# A nanobody against a carboxypeptidase regulatory-like domain

The surface this nanobody covers is a patch of beta strands and neighbouring loops on a carboxypeptidase regulatory-like domain-containing protein from Ornithinimicrobiaceae. All structures and binding outcomes here are computer predictions, not measurements.

Target: MTARIHGIVTDADGSPVPGARVALEAGPVPLPDIALLTGEDGTFSLDVPRAGEYAVTAHGEAGSGRCTVLVPGEGSARITLVI

Starting nanobody: QVQLQESGGGSVQAGGSLKLSCAASGRTSGIDPMGWFRQAPGQDREFVATIERNGDTYYADSVKGRFTISRDNAKNTGYLQMNSLKPEDTAVYYCAATQFDRSDGYGEKVYWGQGTQVTVSS

Numbering runs sequentially along each chain, without an antibody scheme. Each trial makes substitutions in the parent, the best nanobody so far.

## Trial 1

The starting design has no reliable docked position, so no contacts can be assigned. How do E52->R in CDR2 and Y106->H in CDR3 compare with this parent?

The pair probably underperforms it and is dropped. The variant cannot be placed reliably either, so contacts offer no explanation.

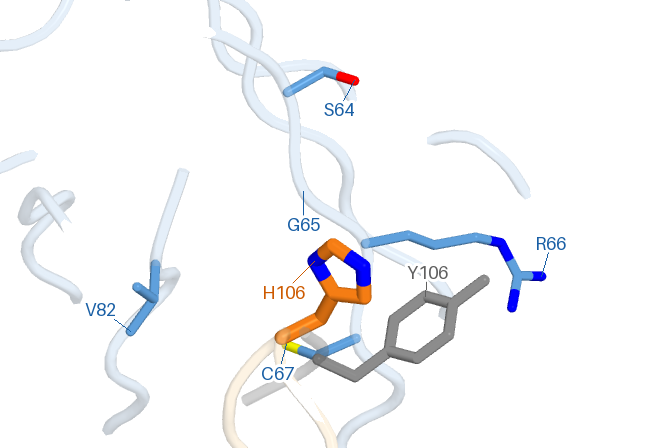
Y106->H near target R66, C67 and V82, with the old side chain gray, the new one orange and target residues blue. These views use one predicted model apiece and draw its polar contacts as dashes; the text goes by what most predictions agree on, which may be fewer bonds.

## Trial 2

Binder Y58 in CDR2 and T98 in CDR3 likewise have no assignable contacts. Do Y58->I and T98->Q make the association less stable?

No, it is predicted to become more stable, and both are kept. A credible complex appears: I58 rests against target P72, while Q98 lies against V69 and hydrogen-bonds to the L70 backbone. Isoleucine plausibly suits the nonpolar proline ring, and glutamine reaches farther than threonine, but neither can be credited alone.

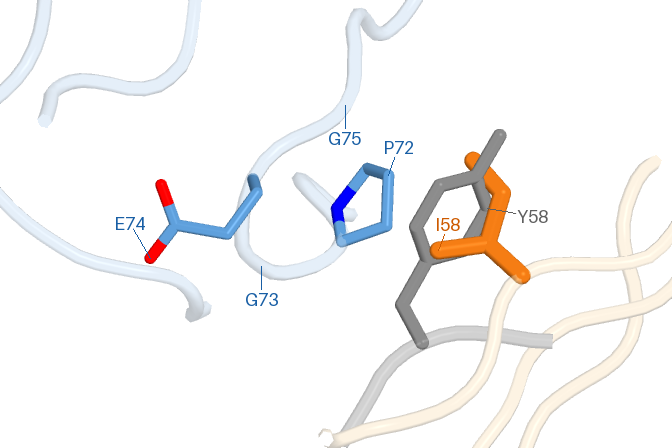
Y58->I near target P72, G73, E74 and G75.

## Trial 3

T50 in CDR2 grazes target L70 and P72, and F100 in CDR3 leans on T80 and V82. After T50->N and F100->L, does the binder attach better?

No, it is expected to attach about as before, and the parent stays. N50 settles against P72, while L100 has no lasting contact. A gain may offset a loss, or neither may matter much.

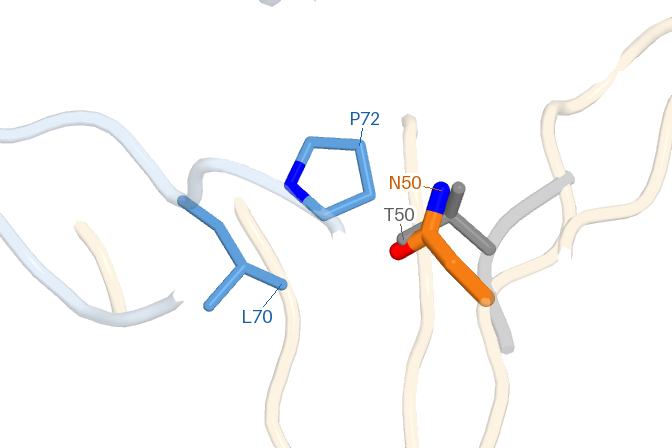
T50->N near target L70 and P72.

## Trial 4

F100 still leans on target T80 and V82. Does F100->Y send binding up, down or flat?

Flat, by prediction, so F100 remains. Tyrosine keeps the ring but only brushes those residues. Together with the leucine variant, this suggests that close packing here contributes little in this parent.

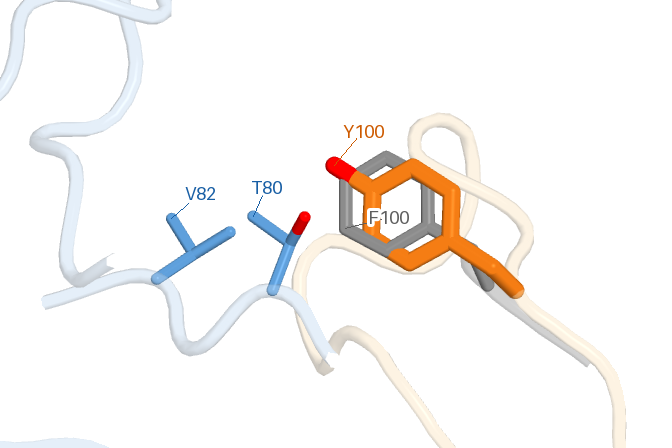
F100->Y near target T80 and V82.

## Trial 5

In CDR3, Q98 contacts target V69 and the L70 backbone, while Y106 skims R66, C67, T80, L81 and V82. With Q98->E and Y106->E, does the binder become less sticky?

Yes, far less sticky in the model, and both are discarded. No dependable complex remains. Glutamate lacks glutamine's hydrogen-bond donor, and added charge may be costly beside nonpolar residues, though either substitution could be responsible.

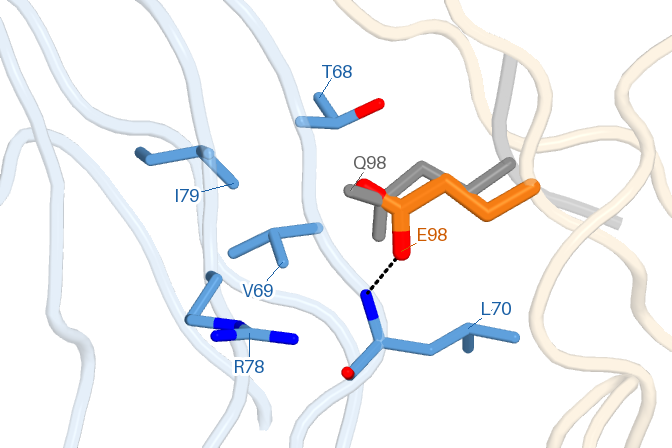
Q98->E near target T68, V69, L70, R78 and I79.

## Trial 6

R102 in CDR3 lightly touches target D11, A12 and V82. Is binding worse or better with R102->Q?

Neither: predicted binding is about the same, and R102 stays. Glutamine only grazes V82. The arginine's charge apparently adds little in this parent, despite the nearby aspartate.

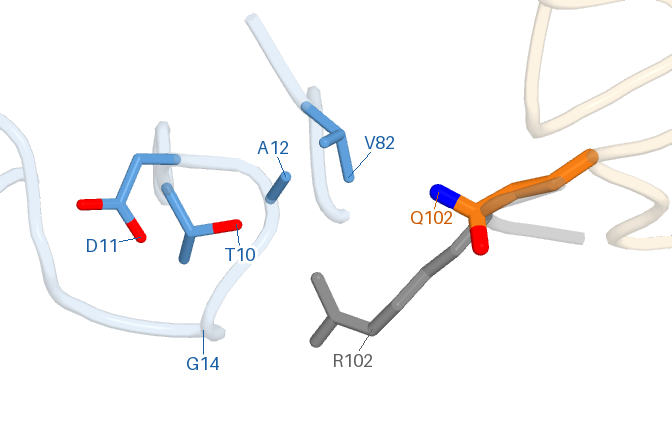
R102->Q near target T10, D11, A12, G14 and V82.

## Trial 7

K109 in CDR3 makes only glancing contact with target T68. How does K109->V compare with the parent?

It probably matches the parent, which is retained. Valine touches T68 just as lightly. Exchanging a long, charged side chain for a short, nonpolar one to so little effect suggests a peripheral role.

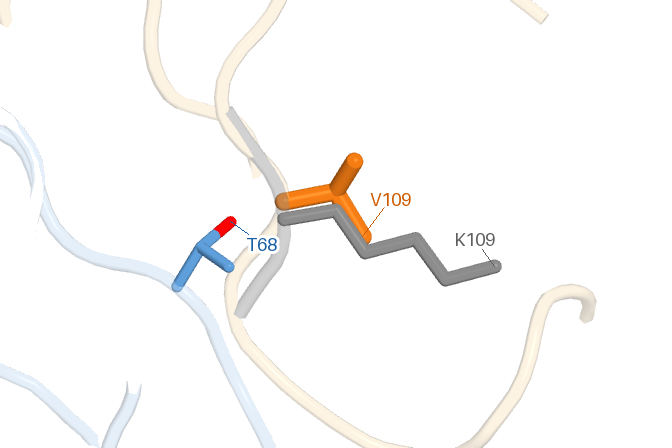
K109->V near target T68.

## Trial 8

E108 in CDR3 lies against target I79 and shares a backbone-to-backbone hydrogen bond with T68. Does E108->Y make the association less stable?

No, computed stability is about the same, so E108 remains. Tyrosine keeps both contacts and adds hydrogen bonding from its backbone to T68, while binder Y106 settles against V82. Main-chain pairing can survive a side-chain swap, which may explain the tolerance.

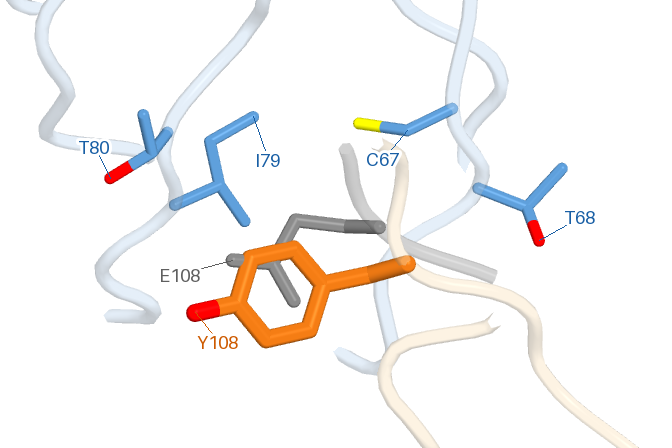
E108->Y near target C67, T68, I79 and T80.

## Trial 9

Y106 skims target R66, C67, T80, L81 and V82. After Y106->H alone, does the binder attach better?

Yes, it is predicted to attach better, and this becomes the parent. Histidine brushes only R66 and C67, so its contacts do not explain the gain; perhaps the smaller ring lets the loop sit more comfortably. The same substitution fared worse in trial 1, but alongside E52->R and in a different parent.

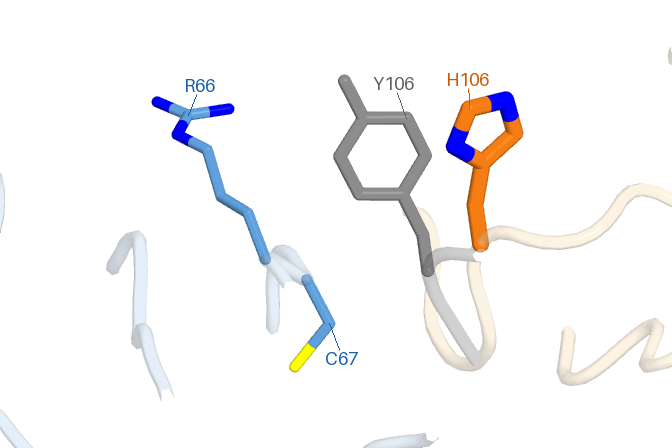
Y106->H near target R66 and C67.

## Trial 10

A96, at the base of CDR3, sits against target L70. Does A96->D send binding up, down or flat?

Sharply down in the prediction, and A96 stays. The binder no longer docks convincingly. Aspartate probably forces a larger, charged group against the leucine, where it would give up water without finding a polar partner.

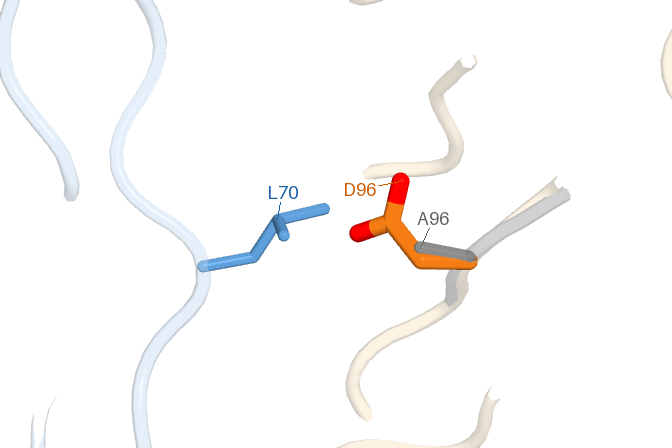
A96->D near target L70, with the variant laid onto the parent's pose.

## Trial 11

H106 brushes target R66 and C67. V110, also in CDR3, nestles among E53, T68, V69 and L70, and its backbone hydrogen-bonds to T68. With H106->Y and V110->F, does the binder become less sticky?

Yes, it is modelled as far less sticky, and the parent stands. No reliable complex forms. The trial 2 design docked with Y106 and differs from this variant only at 110, which points to phenylalanine, probably too bulky for the valine's space.

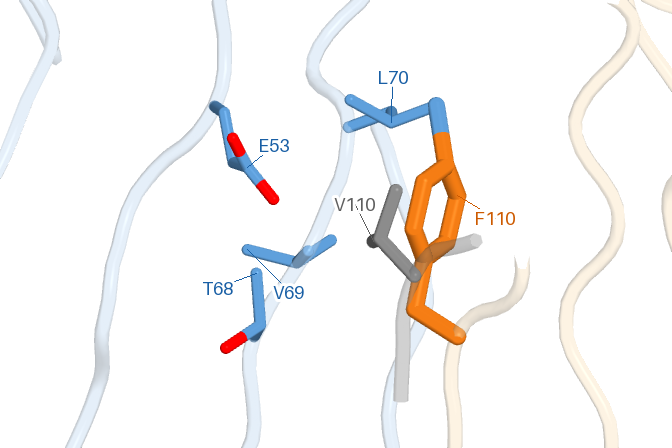
V110->F near target E53, T68, V69 and L70.

## Trial 12

In this parent, E108 lies against target C67 and I79, pairs backbones with T68 and hydrogen-bonds to the T80 backbone. Is binding worse or better with E108->T?

Predicted binding is far better, and T108 is carried forward. Threonine keeps the T68, I79 and T80 interactions and now pairs backbones with T80 too. Binder Q98 gains a hydrogen bond to the R78 backbone, and binder R102 reaches G14. Short, branched threonine favors an extended chain, which may help CDR3 fit between the target's strands.

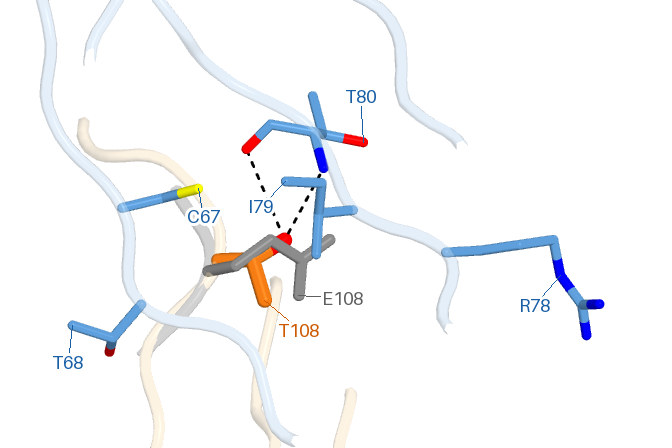
E108->T near target C67, T68, R78, I79 and T80.

## Trial 13

R102 now hydrogen-bonds to target T10 and the D11 backbone and rests on G14. T108 bonds to the T68 and T80 backbones and touches I79. How do R102->N and T108->V compare with the parent?

They probably underperform it by a wide margin, and neither is kept. The binder loses its well-defined position. Valine has threonine's shape without its hydroxyl, and asparagine lacks arginine's reach; either loss could matter.

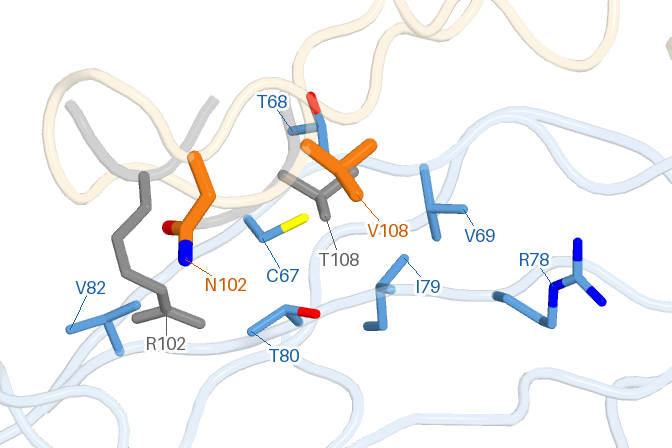
T108->V and R102->N near target C67, T68, V69, R78, I79, T80 and V82.

## Trial 14

T108 links target T68 and T80, while V110 fits among E53, T68, V69 and L70. Do T108->F and V110->D make the association less stable?

Yes, much less stable by prediction, so both are dropped. No trustworthy complex remains. Phenylalanine may crowd the strands, and aspartate brings negative charge near target E53 and nonpolar side chains, but the effects cannot be separated.

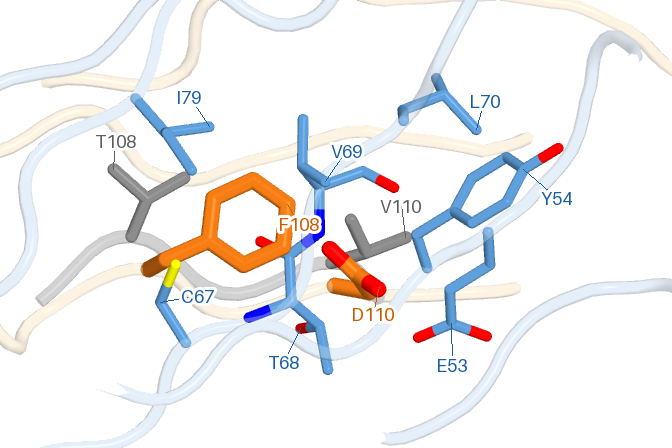
T108->F and V110->D near target E53, T68, L70 and I79, with the variant laid onto the parent's pose.

## Trial 15

R102 holds target T10, D11 and G14. After R102->Y, does the binder attach better?

No, it is expected to attach far less well, and R102 stays. Tyrosine rests on V82 instead, and the hydrogen bonds to T10 and D11 disappear. Glutamine was tolerated in trial 6, before those bonds formed, so arginine's value seems to depend on the surrounding loop.

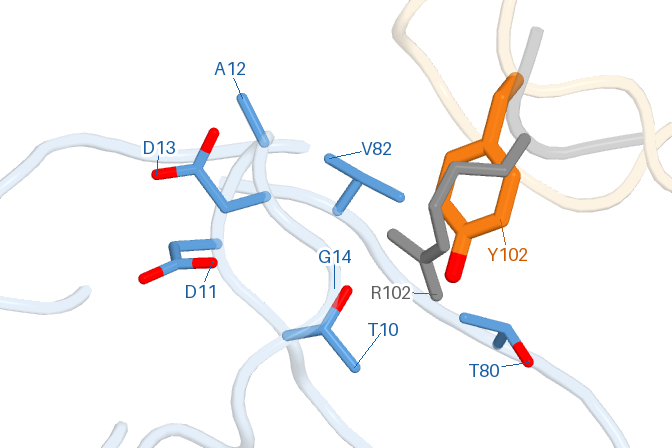
R102->Y near target T10, D11, G14 and V82.

## Trial 16

T108 pairs with the target's T68 and T80 backbones, and K109 grazes T68. Do T108->Y and K109->A send binding up, down or flat?

Far down in the model, and the parent is retained. A109 still grazes T68. Y108 lies against C67, I79 and T80 but pairs only with T68. Binder Q98, F100 and R102 lose their respective contacts with R78, T80 and T10. Position 108 is the likelier cause: 109 tolerated valine, and tyrosine earlier only matched the glutamate that threonine far surpassed.

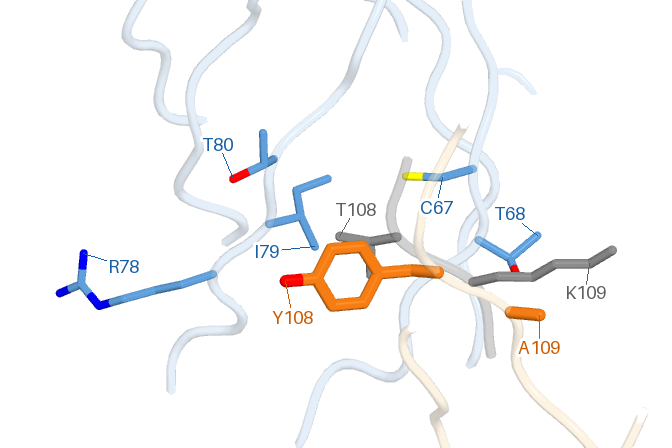
T108->Y and K109->A near target C67, T68, R78, I79 and T80.

## What this target wants

The best design comes from trial 12 and carries Y58->I, T98->Q, Y106->H and E108->T. It is predicted to bind far better than the start, with a confidently modelled interface.

Final nanobody: QVQLQESGGGSVQAGGSLKLSCAASGRTSGIDPMGWFRQAPGQDREFVATIERNGDTIYADSVKGRFTISRDNAKNTGYLQMNSLKPEDTAVYYCAAQQFDRSDGHGTKVYWGQGTQVTVSS

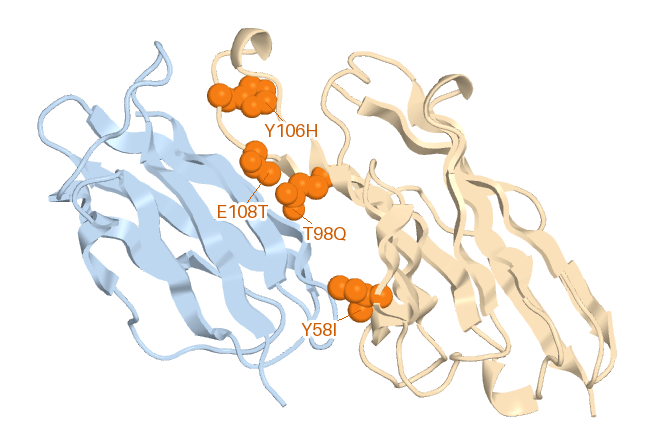
The final complex, with the target pale blue, the binder pale orange and side chains that differ from the start as orange spheres.

The predictions favor a CDR3 that hydrogen-bonds to the target's strand backbones. Small, polar threonine at binder position 108 links T68 and T80, and glutamine at 98 reaches L70 and R78. With T108 present, long, hydrogen-bonding arginine at 102 suits T10 and D11. Histidine is preferred to tyrosine at 106.

Around target L70, they favor compact, nonpolar A96 and V110, supported by framework F37 and W112. Binder F47, T50 and I58 cover target P72, and binder E52 forms a salt bridge with R78, though none of these is tested alone. Positions 100 and 109 appear tolerant in an earlier parent.

The predictions argue against aspartate at 96, bulk at 110, and tyrosine in place of R102. Acidic residues at 98, 106 or 110 and replacements for T108 also look risky, although that evidence comes from paired substitutions.